The target is ribosome-binding factor A from unclassified Candidatus Dependentiae.

Target sequence: MRSTVQDIKRRQKESLLYREISKLFLEVALDNPGFQSLFINKVVLSPDKGLCTVYFYSPKGIDFFKTQLEALKLFKPSLRKALSQTINSRRVPQIVFAFDSQLEKQEHIEQLLDQIKQEND

Starting nanobody, numbered sequentially along the chain: EVQLVESGGGLVQPGGSLRLSCAASGYTSDINIMGWYRQAPGKGREFVAAINSVGGTNYADSVKGRFTISRDNSKNTVYLQMNSLRAEDTAVYYCAAKDYYGSYYDYWGQGTQVTVSS

Computed backbone of the complex, before any changes:
Amino acid sequence: MRSTVQDIKRRQKESLLYREISKLFLEVALDNPGFQSLFINKVVLSPDKGLCTVYFYSPKGIDFFKTQLEALKLFKPSLRKALSQTINSRRVPQIVFAFDSQLEKQEHIEQLLDQIKQEND
Amino acid sequence: EVQLVESGGGLVQPGGSLRLSCAASGYTSDINIMGWYRQAPGKGREFVAAINSVGGTNYADSVKGRFTISRDNSKNTVYLQMNSLRAEDTAVYYCAAKDYYGSYYDYWGQGTQVTVSS
Repeated sequence: MRSTVQDIKRRQKESLLYREISKLFLEVALDNPGFQSLFINKVVLSPDKGLCTVYFYSPKGIDFFKTQLEALKLFKPSLRKALSQTINSRRVPQIVFAFDSQLEKQEHIEQLLDQIKQEND
Repeated sequence: EVQLVESGGGLVQPGGSLRLSCAASGYTSDINIMGWYRQAPGKGREFVAAINSVGGTNYADSVKGRFTISRDNSKNTVYLQMNSLRAEDTAVYYCAAKDYYGSYYDYWGQGTQVTVSS
């Protein structure tokens, strides 16, 4: 299927963006204690490569993530500038920050299933 | 695919320390997060700590300041240094891993027992 070549290139760019964004985030987190409780789980690039969604997780949940959004917005311009210097691309994608609710749902479901097993044993 | 093997569990007195190891083998190049979960008797599995491929870390509030997660990428191994251990830390500790294409921890170890008892 011909989509595999373009899919491979998009995933390679996602992997590069993931590594570079995570490095820059770690540096900024040194001066931002709230960021040290946030964790970048994945990066998703839109099919036209114009939008990059950065998914965060925190064991403190989505409400904690929301308290950090104003600080994350301040990080975005410096992130875009650093990416323009690092990646070999004509355009740096628009950056959106989001919470990874799927990973949170997995942890909750696993806790419930484990409790049910032990109660029935 | 990916196999995870934990080691380093054991019996320790309150206030003591243990260091857990988790060695990953197989197709590990796409693993972006490794972490530790634990399950105490009669309870569900709970998050302990995680580390990503660039060294970013995250901790449960109950262990922050006492436990340290670290990673040796050359050995595909993750460590959990557990200090100031308490009775409530008694559990089976599981290593988990996630690749960056997925939204879930798809790989789990068999677990290693940690018992904190005087």

All structures here were computed, so every effect on binding is a prediction rather than a measurement.

## A50P, T57I and Y101N

The first mutant combined three replacements. In the binder's CDR2, Ala50 rested against target Phe39 and Thr57 grazed Gln36 and Phe39, while Tyr101 in CDR3 lay against target Arg11. Together, the changes increased predicted affinity, and the mutant became the baseline. Pro50 still met Phe39, Ile57 and Asn101 made only faint contacts, and other binder residues gained contacts with target Tyr18, Ser37 and Asn41. This mutant alone could not show which replacement helped.

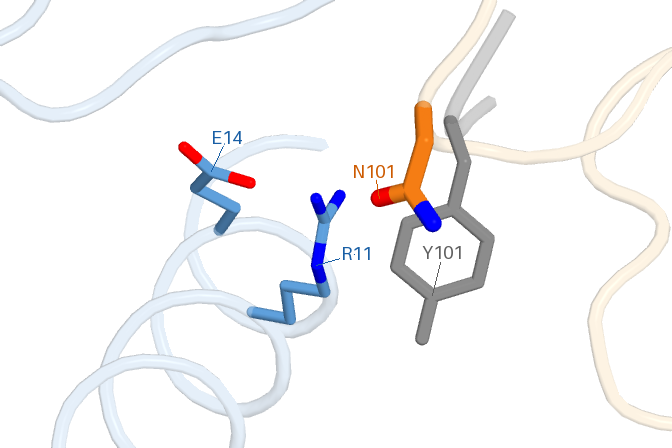
Y101N near target Arg11 and Glu14, with the old side chain gray, the new one orange and target residues blue. These views use one predicted model apiece and draw its polar contacts as dashes; the text goes by what most predictions agree on, which may be fewer bonds.

## K98R

Lys98 in CDR3 lay against target Asn41 and hydrogen-bonded to its backbone. The short version for K98R: much worse predicted binding. The mutant could not be placed reliably on the target. Arginine kept the positive charge, so lysine's slimmer shape may have mattered.

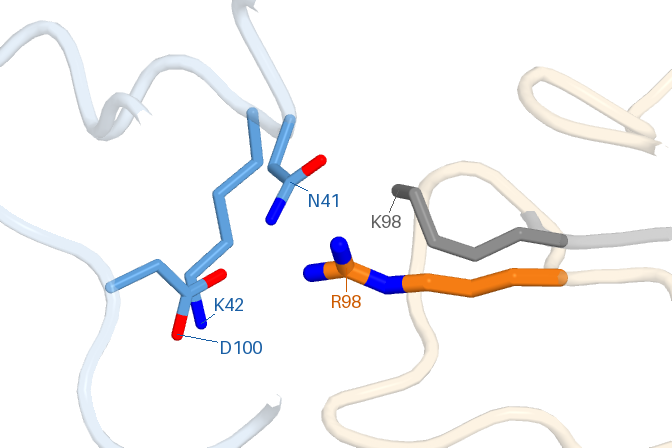
K98R beside target Asn41, Lys42 and Asp100.

## N52A, G55F and S103G

In CDR2, Asn52 contacted target Tyr18 and Phe39, and Gly55 brushed Leu26. Ser103 in CDR3 hydrogen-bonded to target Asn41, Lys42 and Asp100. Following these three replacements, the complex was predicted to be far less stable. No dependable binding arrangement emerged. Lost polar contacts or added bulk could have been responsible.

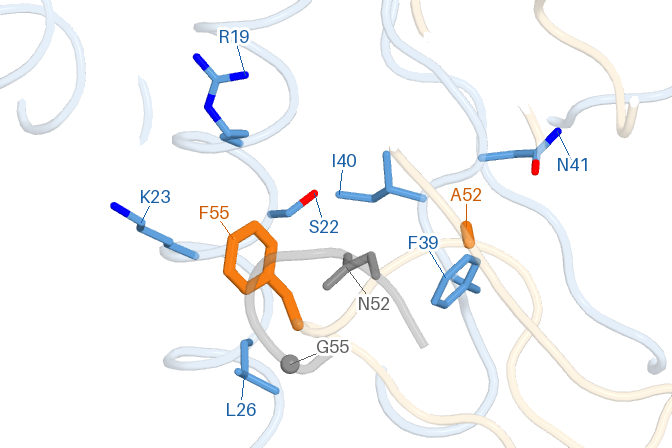
G55F and N52A laid onto the baseline's pose, near target Ser22, Leu26 and Phe39.

## I51M

Ile51 in CDR2 only skimmed target Phe39. The I51M change sharply decreased the binder's predicted affinity and left its placement uncertain. So faint a contact did not explain the loss, though isoleucine may have supported the binder's own fold.

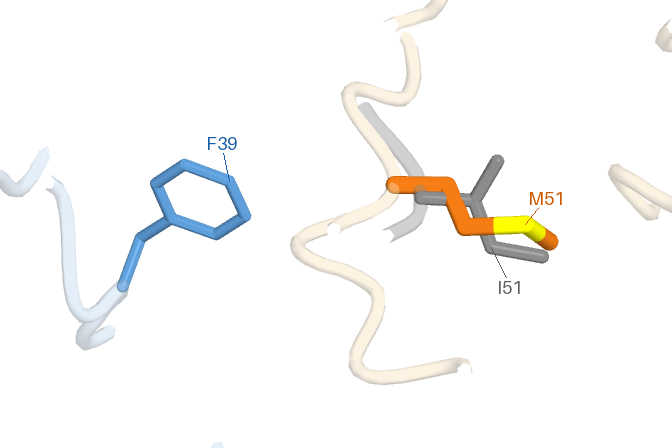
I51M near target Phe39.

## G102R

Gly102 in CDR3 made marginal contact with target Asn41 and Lys42. In short, G102R gave much better predicted binding, and it joined the baseline. Arg102 touched the same residues just as lightly, but binder Ile33 now reached target Tyr18, and binder Tyr100 met target Glu14 and hydrogen-bonded to it. The benefit may have been indirect, with the loop settling once its flexible glycine was gone.

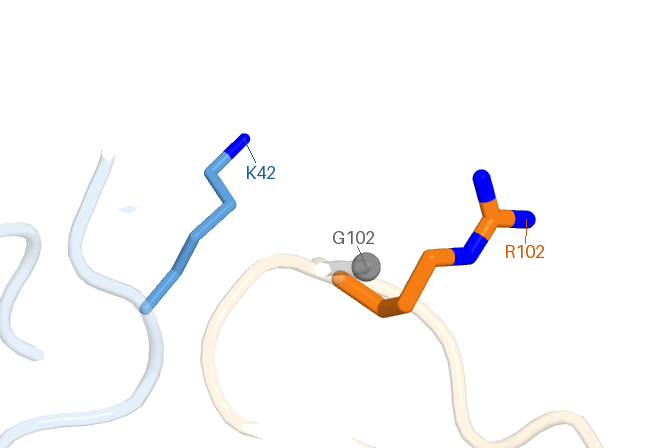
G102R near target Lys42.

## N52W

Asn52 in CDR2 sat against target Tyr18 and Phe39, now with a hydrogen bond to Tyr18. Following N52W, the modeled complex was less stable. Trp52 kept Phe39 and bonded to the backbone of target Ile40 but lost Tyr18, while binder Ile33 lost target Tyr18, Phe39 and Asn41. The large ring probably disrupted a closely fitted patch.

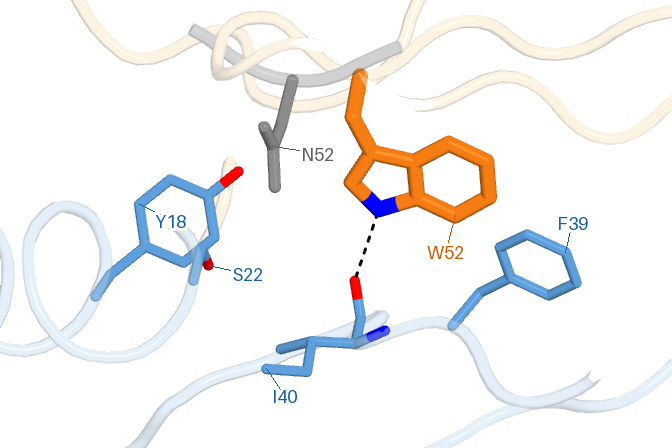
N52W among target Tyr18, Ser22, Phe39 and Ile40.

## N52D

The same binder asparagine, beside target Tyr18 and Phe39, next became aspartate. This change greatly decreased predicted affinity, and no trustworthy pose was found. Aspartate matches asparagine in size, so the likely problem was a charge against aromatic rings or the loss of a hydrogen-bond donor.

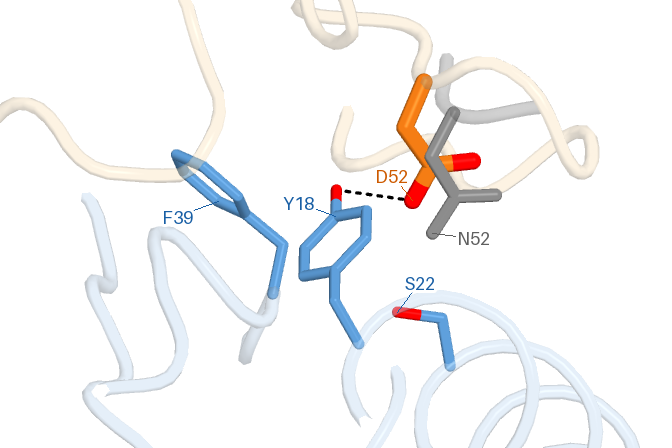
N52D beside target Tyr18, Ser22 and Phe39.

## S103L

Ser103 in CDR3 hydrogen-bonded to target Lys42 and Asp100, bonded through its backbone to Asn41, and touched Gln102. The prediction for S103L, in brief: far worse binding. The mutant had no well-defined position on the target. Leucine lacks a hydroxyl and was probably too bulky and greasy for this polar spot.

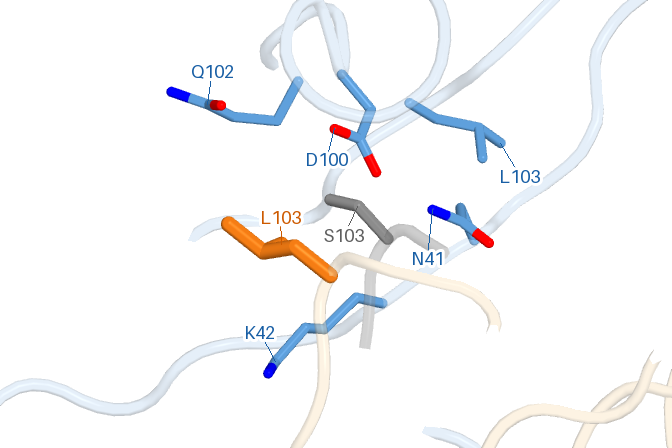
S103L among target Asn41, Lys42, Asp100 and Gln102.

## I33R

Ile33 in CDR1 nestled against target Tyr18, Phe39 and Asn41. Following I33R, the complex was expected to be much less stable, and its geometry was uncertain. A long, charged side chain presumably fitted poorly where a compact hydrophobic one had met two aromatic rings.

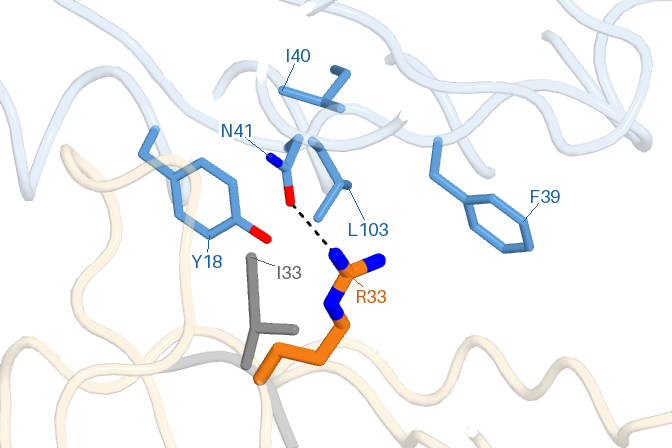
I33R beside target Tyr18, Phe39 and Asn41.

## P50A

Pro50 in CDR2, which rested on target Phe39, was returned to alanine. The change decreased the binder's predicted affinity, so proline stayed. Ala50 still met Phe39, but despite some gains elsewhere, binder Ile33 lost target Tyr18, binder Asn52 lost its hydrogen bond to that residue, and framework Phe47 lost target Tyr57. Proline probably helped by positioning its neighbors.

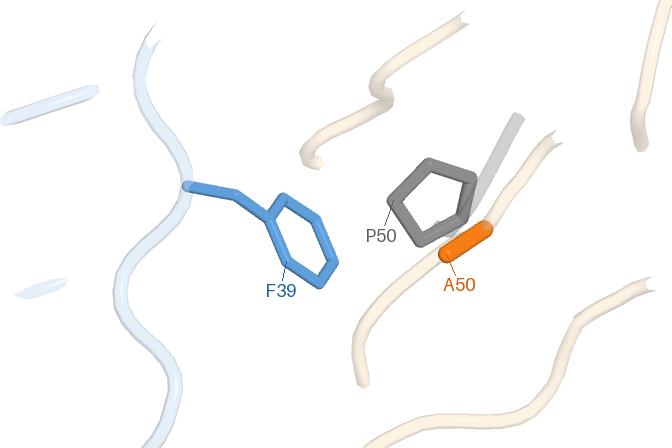
P50A beside target Phe39.

## V54K, N58Q and K98T

In CDR2, Val54 contacted target Arg19, Ser22 and Lys23, while Asn58 met Ser37 and Phe39 and bonded to the Ser37 backbone. Lys98 in CDR3 hydrogen-bonded to target Asn41. The short version for this trio: much worse predicted binding, with no reliable pose. Charge repulsion at position 54 and broken hydrogen bonds at the other two were plausible causes that could not be separated.

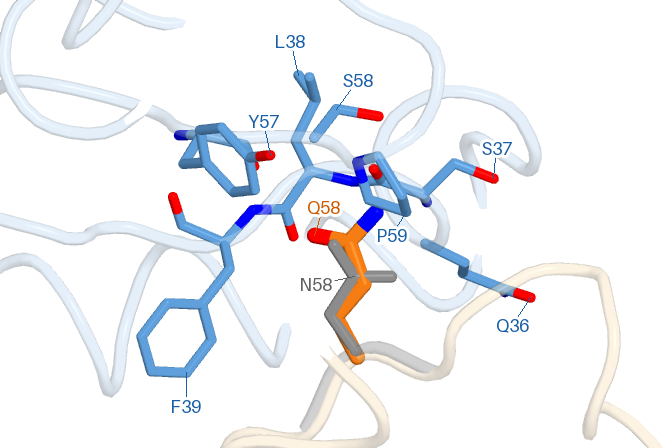
N58Q laid onto the baseline's pose, near target Ser37, Phe39 and Pro59.

## K98L

Binder Lys98 lay against target Asn41, hydrogen-bonding to both its backbone and its side chain. Following K98L, the computed complex was far less stable, and the binder's position was unresolved. Leucine's side chain cannot form those bonds. Taken with K98R, this suggested a need for a precisely placed amino group.

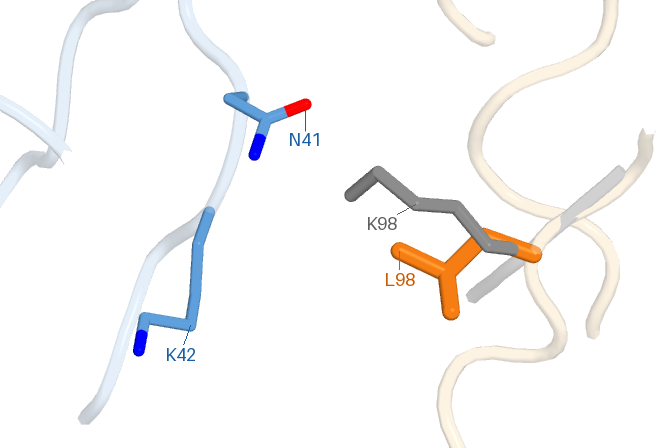
K98L laid onto the baseline's pose, beside target Asn41 and Lys42.

## I57T

Ile57 in CDR2, which only brushed target Phe39, was returned to threonine. The change increased predicted affinity and was carried into the baseline. Thr57 lightly touched target Gln36, Leu38 and Phe39, and binder Lys98 sat less snugly against target Asn41. These contacts did not explain the gain.

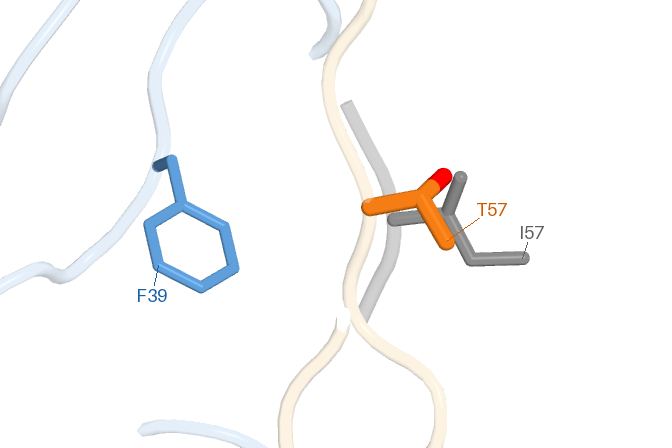
I57T near target Phe39.

## Y100S

Tyr100 in CDR3 lay along target Glu14, Ser15 and Tyr18, hydrogen-bonded to Glu14 and the Arg11 backbone, and paired backbone to backbone with Val43. In short, Y100S left predicted binding about the same, and the baseline kept tyrosine. Ser100 retained Tyr18 and the Val43 bond, while binder Asn101 picked up a bond to Glu14, perhaps offsetting the lost ring.

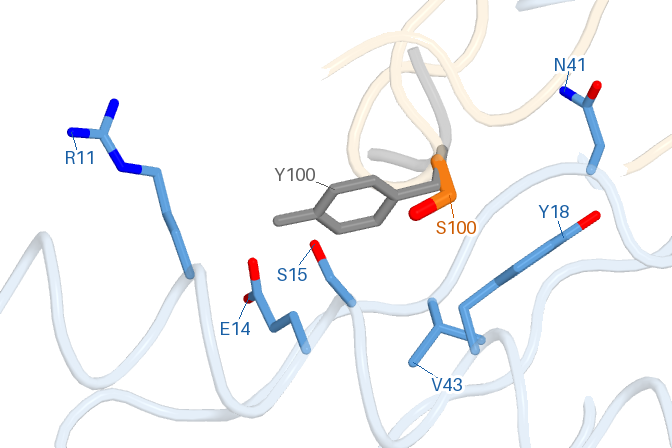
Y100S among target Arg11, Glu14, Ser15, Tyr18 and Val43.

## S103E

The hydroxyl of binder Ser103 bridged target Lys42 and Asp100. Following S103E, the complex was predicted to be much less stable. Glu103 formed a salt bridge with Lys42 but sat close to the negative Asp100, and binder Lys98 lost a bond to target Asn41. Repulsion and extra length probably outweighed the new ion pair.

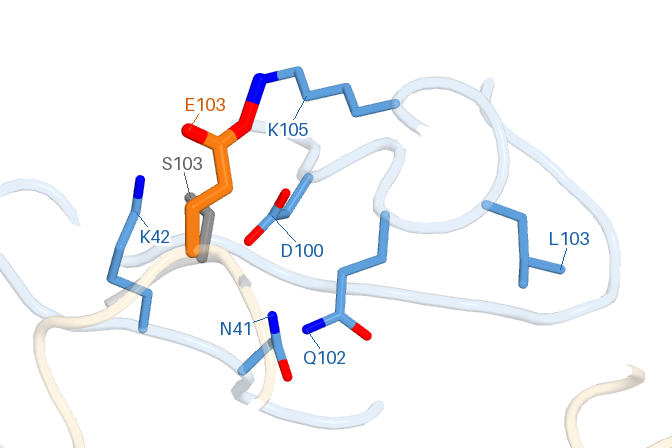
S103E beside target Asn41, Lys42 and Asp100.

## Y104H

Tyr104 in CDR3 leaned on target Gln102 and Gln106, hydrogen-bonding to Gln102. The Y104H change did not appreciably alter predicted affinity and was not kept. His104 lost Gln102 but touched and bonded to Gln106, apparently a fair exchange.

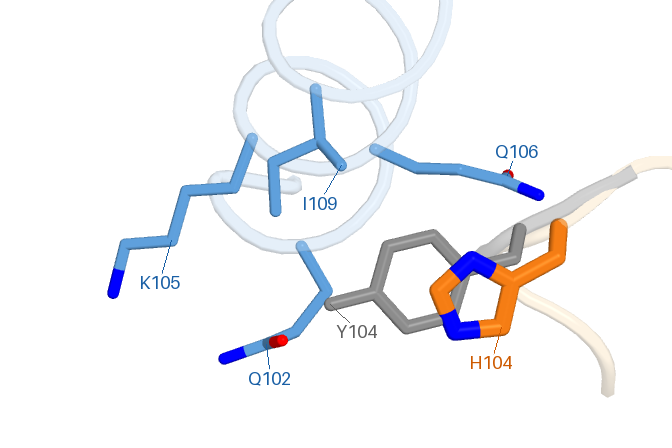
Y104H near target Gln102 and Gln106.

## N58D

Asn58 in CDR2 contacted target Ser37 and Phe39 and hydrogen-bonded to the Ser37 backbone. The prediction for N58D, in brief: far worse binding. Asp58 kept only Phe39, and despite some new contacts, the binder lost others with target Glu14, Tyr18 and Asn41. Aspartate's side chain cannot donate a hydrogen bond to a backbone carbonyl, which probably contributed.

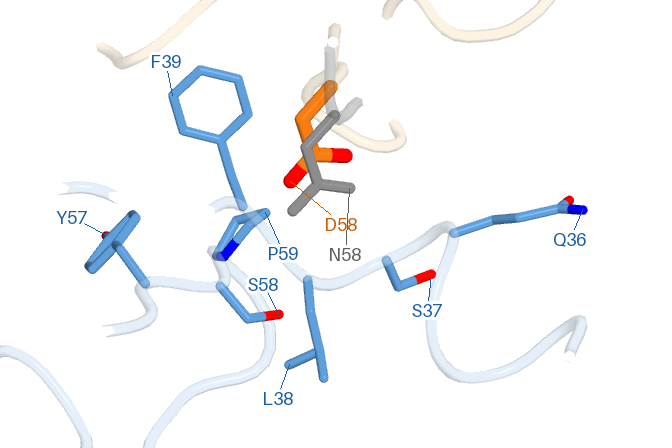
N58D near target Ser37, Phe39 and Pro59.

## Y104L

Binder Tyr104, against target Gln102 and Gln106, was replaced with leucine. Following Y104L, the modeled complex was about equally stable, and the baseline stood. Leu104 touched both glutamines and target Leu103 without a hydrogen bond, while binder Tyr105 lost its contact with Leu103. The position seemed to need neither a ring nor a polar group.

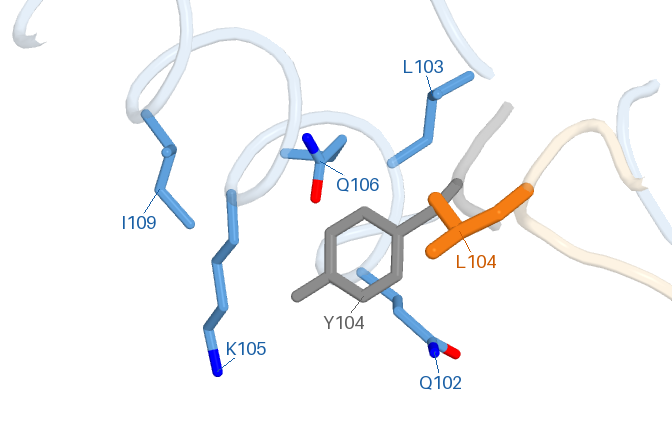
Y104L beside target Gln102, Leu103 and Gln106.

## The resulting design

The best design carried A50P, Y101N and G102R, and was predicted to bind far better than the starting nanobody, with a confidently modeled interface. Of the three, only Y101N was never examined alone.

Final sequence: EVQLVESGGGLVQPGGSLRLSCAASGYTSDINIMGWYRQAPGKGREFVAPINSVGGTNYADSVKGRFTISRDNSKNTVYLQMNSLRAEDTAVYYCAAKDYNRSYYDYWGQGTQVTVSS

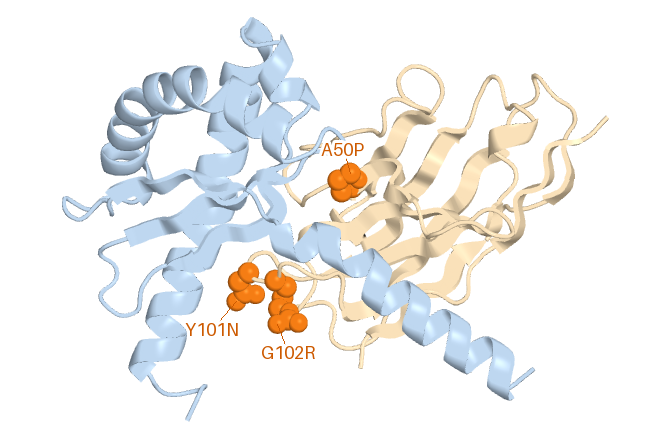
The final complex, with the target pale blue, the binder pale orange and side chains that differ from the start as orange spheres.

## What the target wants

The predictions favored a close fit around target Tyr18, Phe39 and Asn41. On the binder, that meant a compact hydrophobic Ile33, a rigid Pro50, and neutral amides at Asn52 and Asn58, bonding to target Tyr18 and the Ser37 backbone respectively. In CDR3, they favored Lys98 for its bonds to target Asn41, and a small hydroxyl side chain at position 103 between target Lys42 and Asp100.

Binder positions with little direct contact also counted: isoleucine was preferred to methionine at 51, threonine to isoleucine at 57, and arginine to glycine at 102. By contrast, the well-connected Tyr100 tolerated serine, and Tyr104 tolerated histidine or leucine.

The models argued against putting charge at binder positions 33, 52 and 58, adding bulk at 52 or 103, placing an acid beside target Asp100, or replacing Lys98, even with arginine.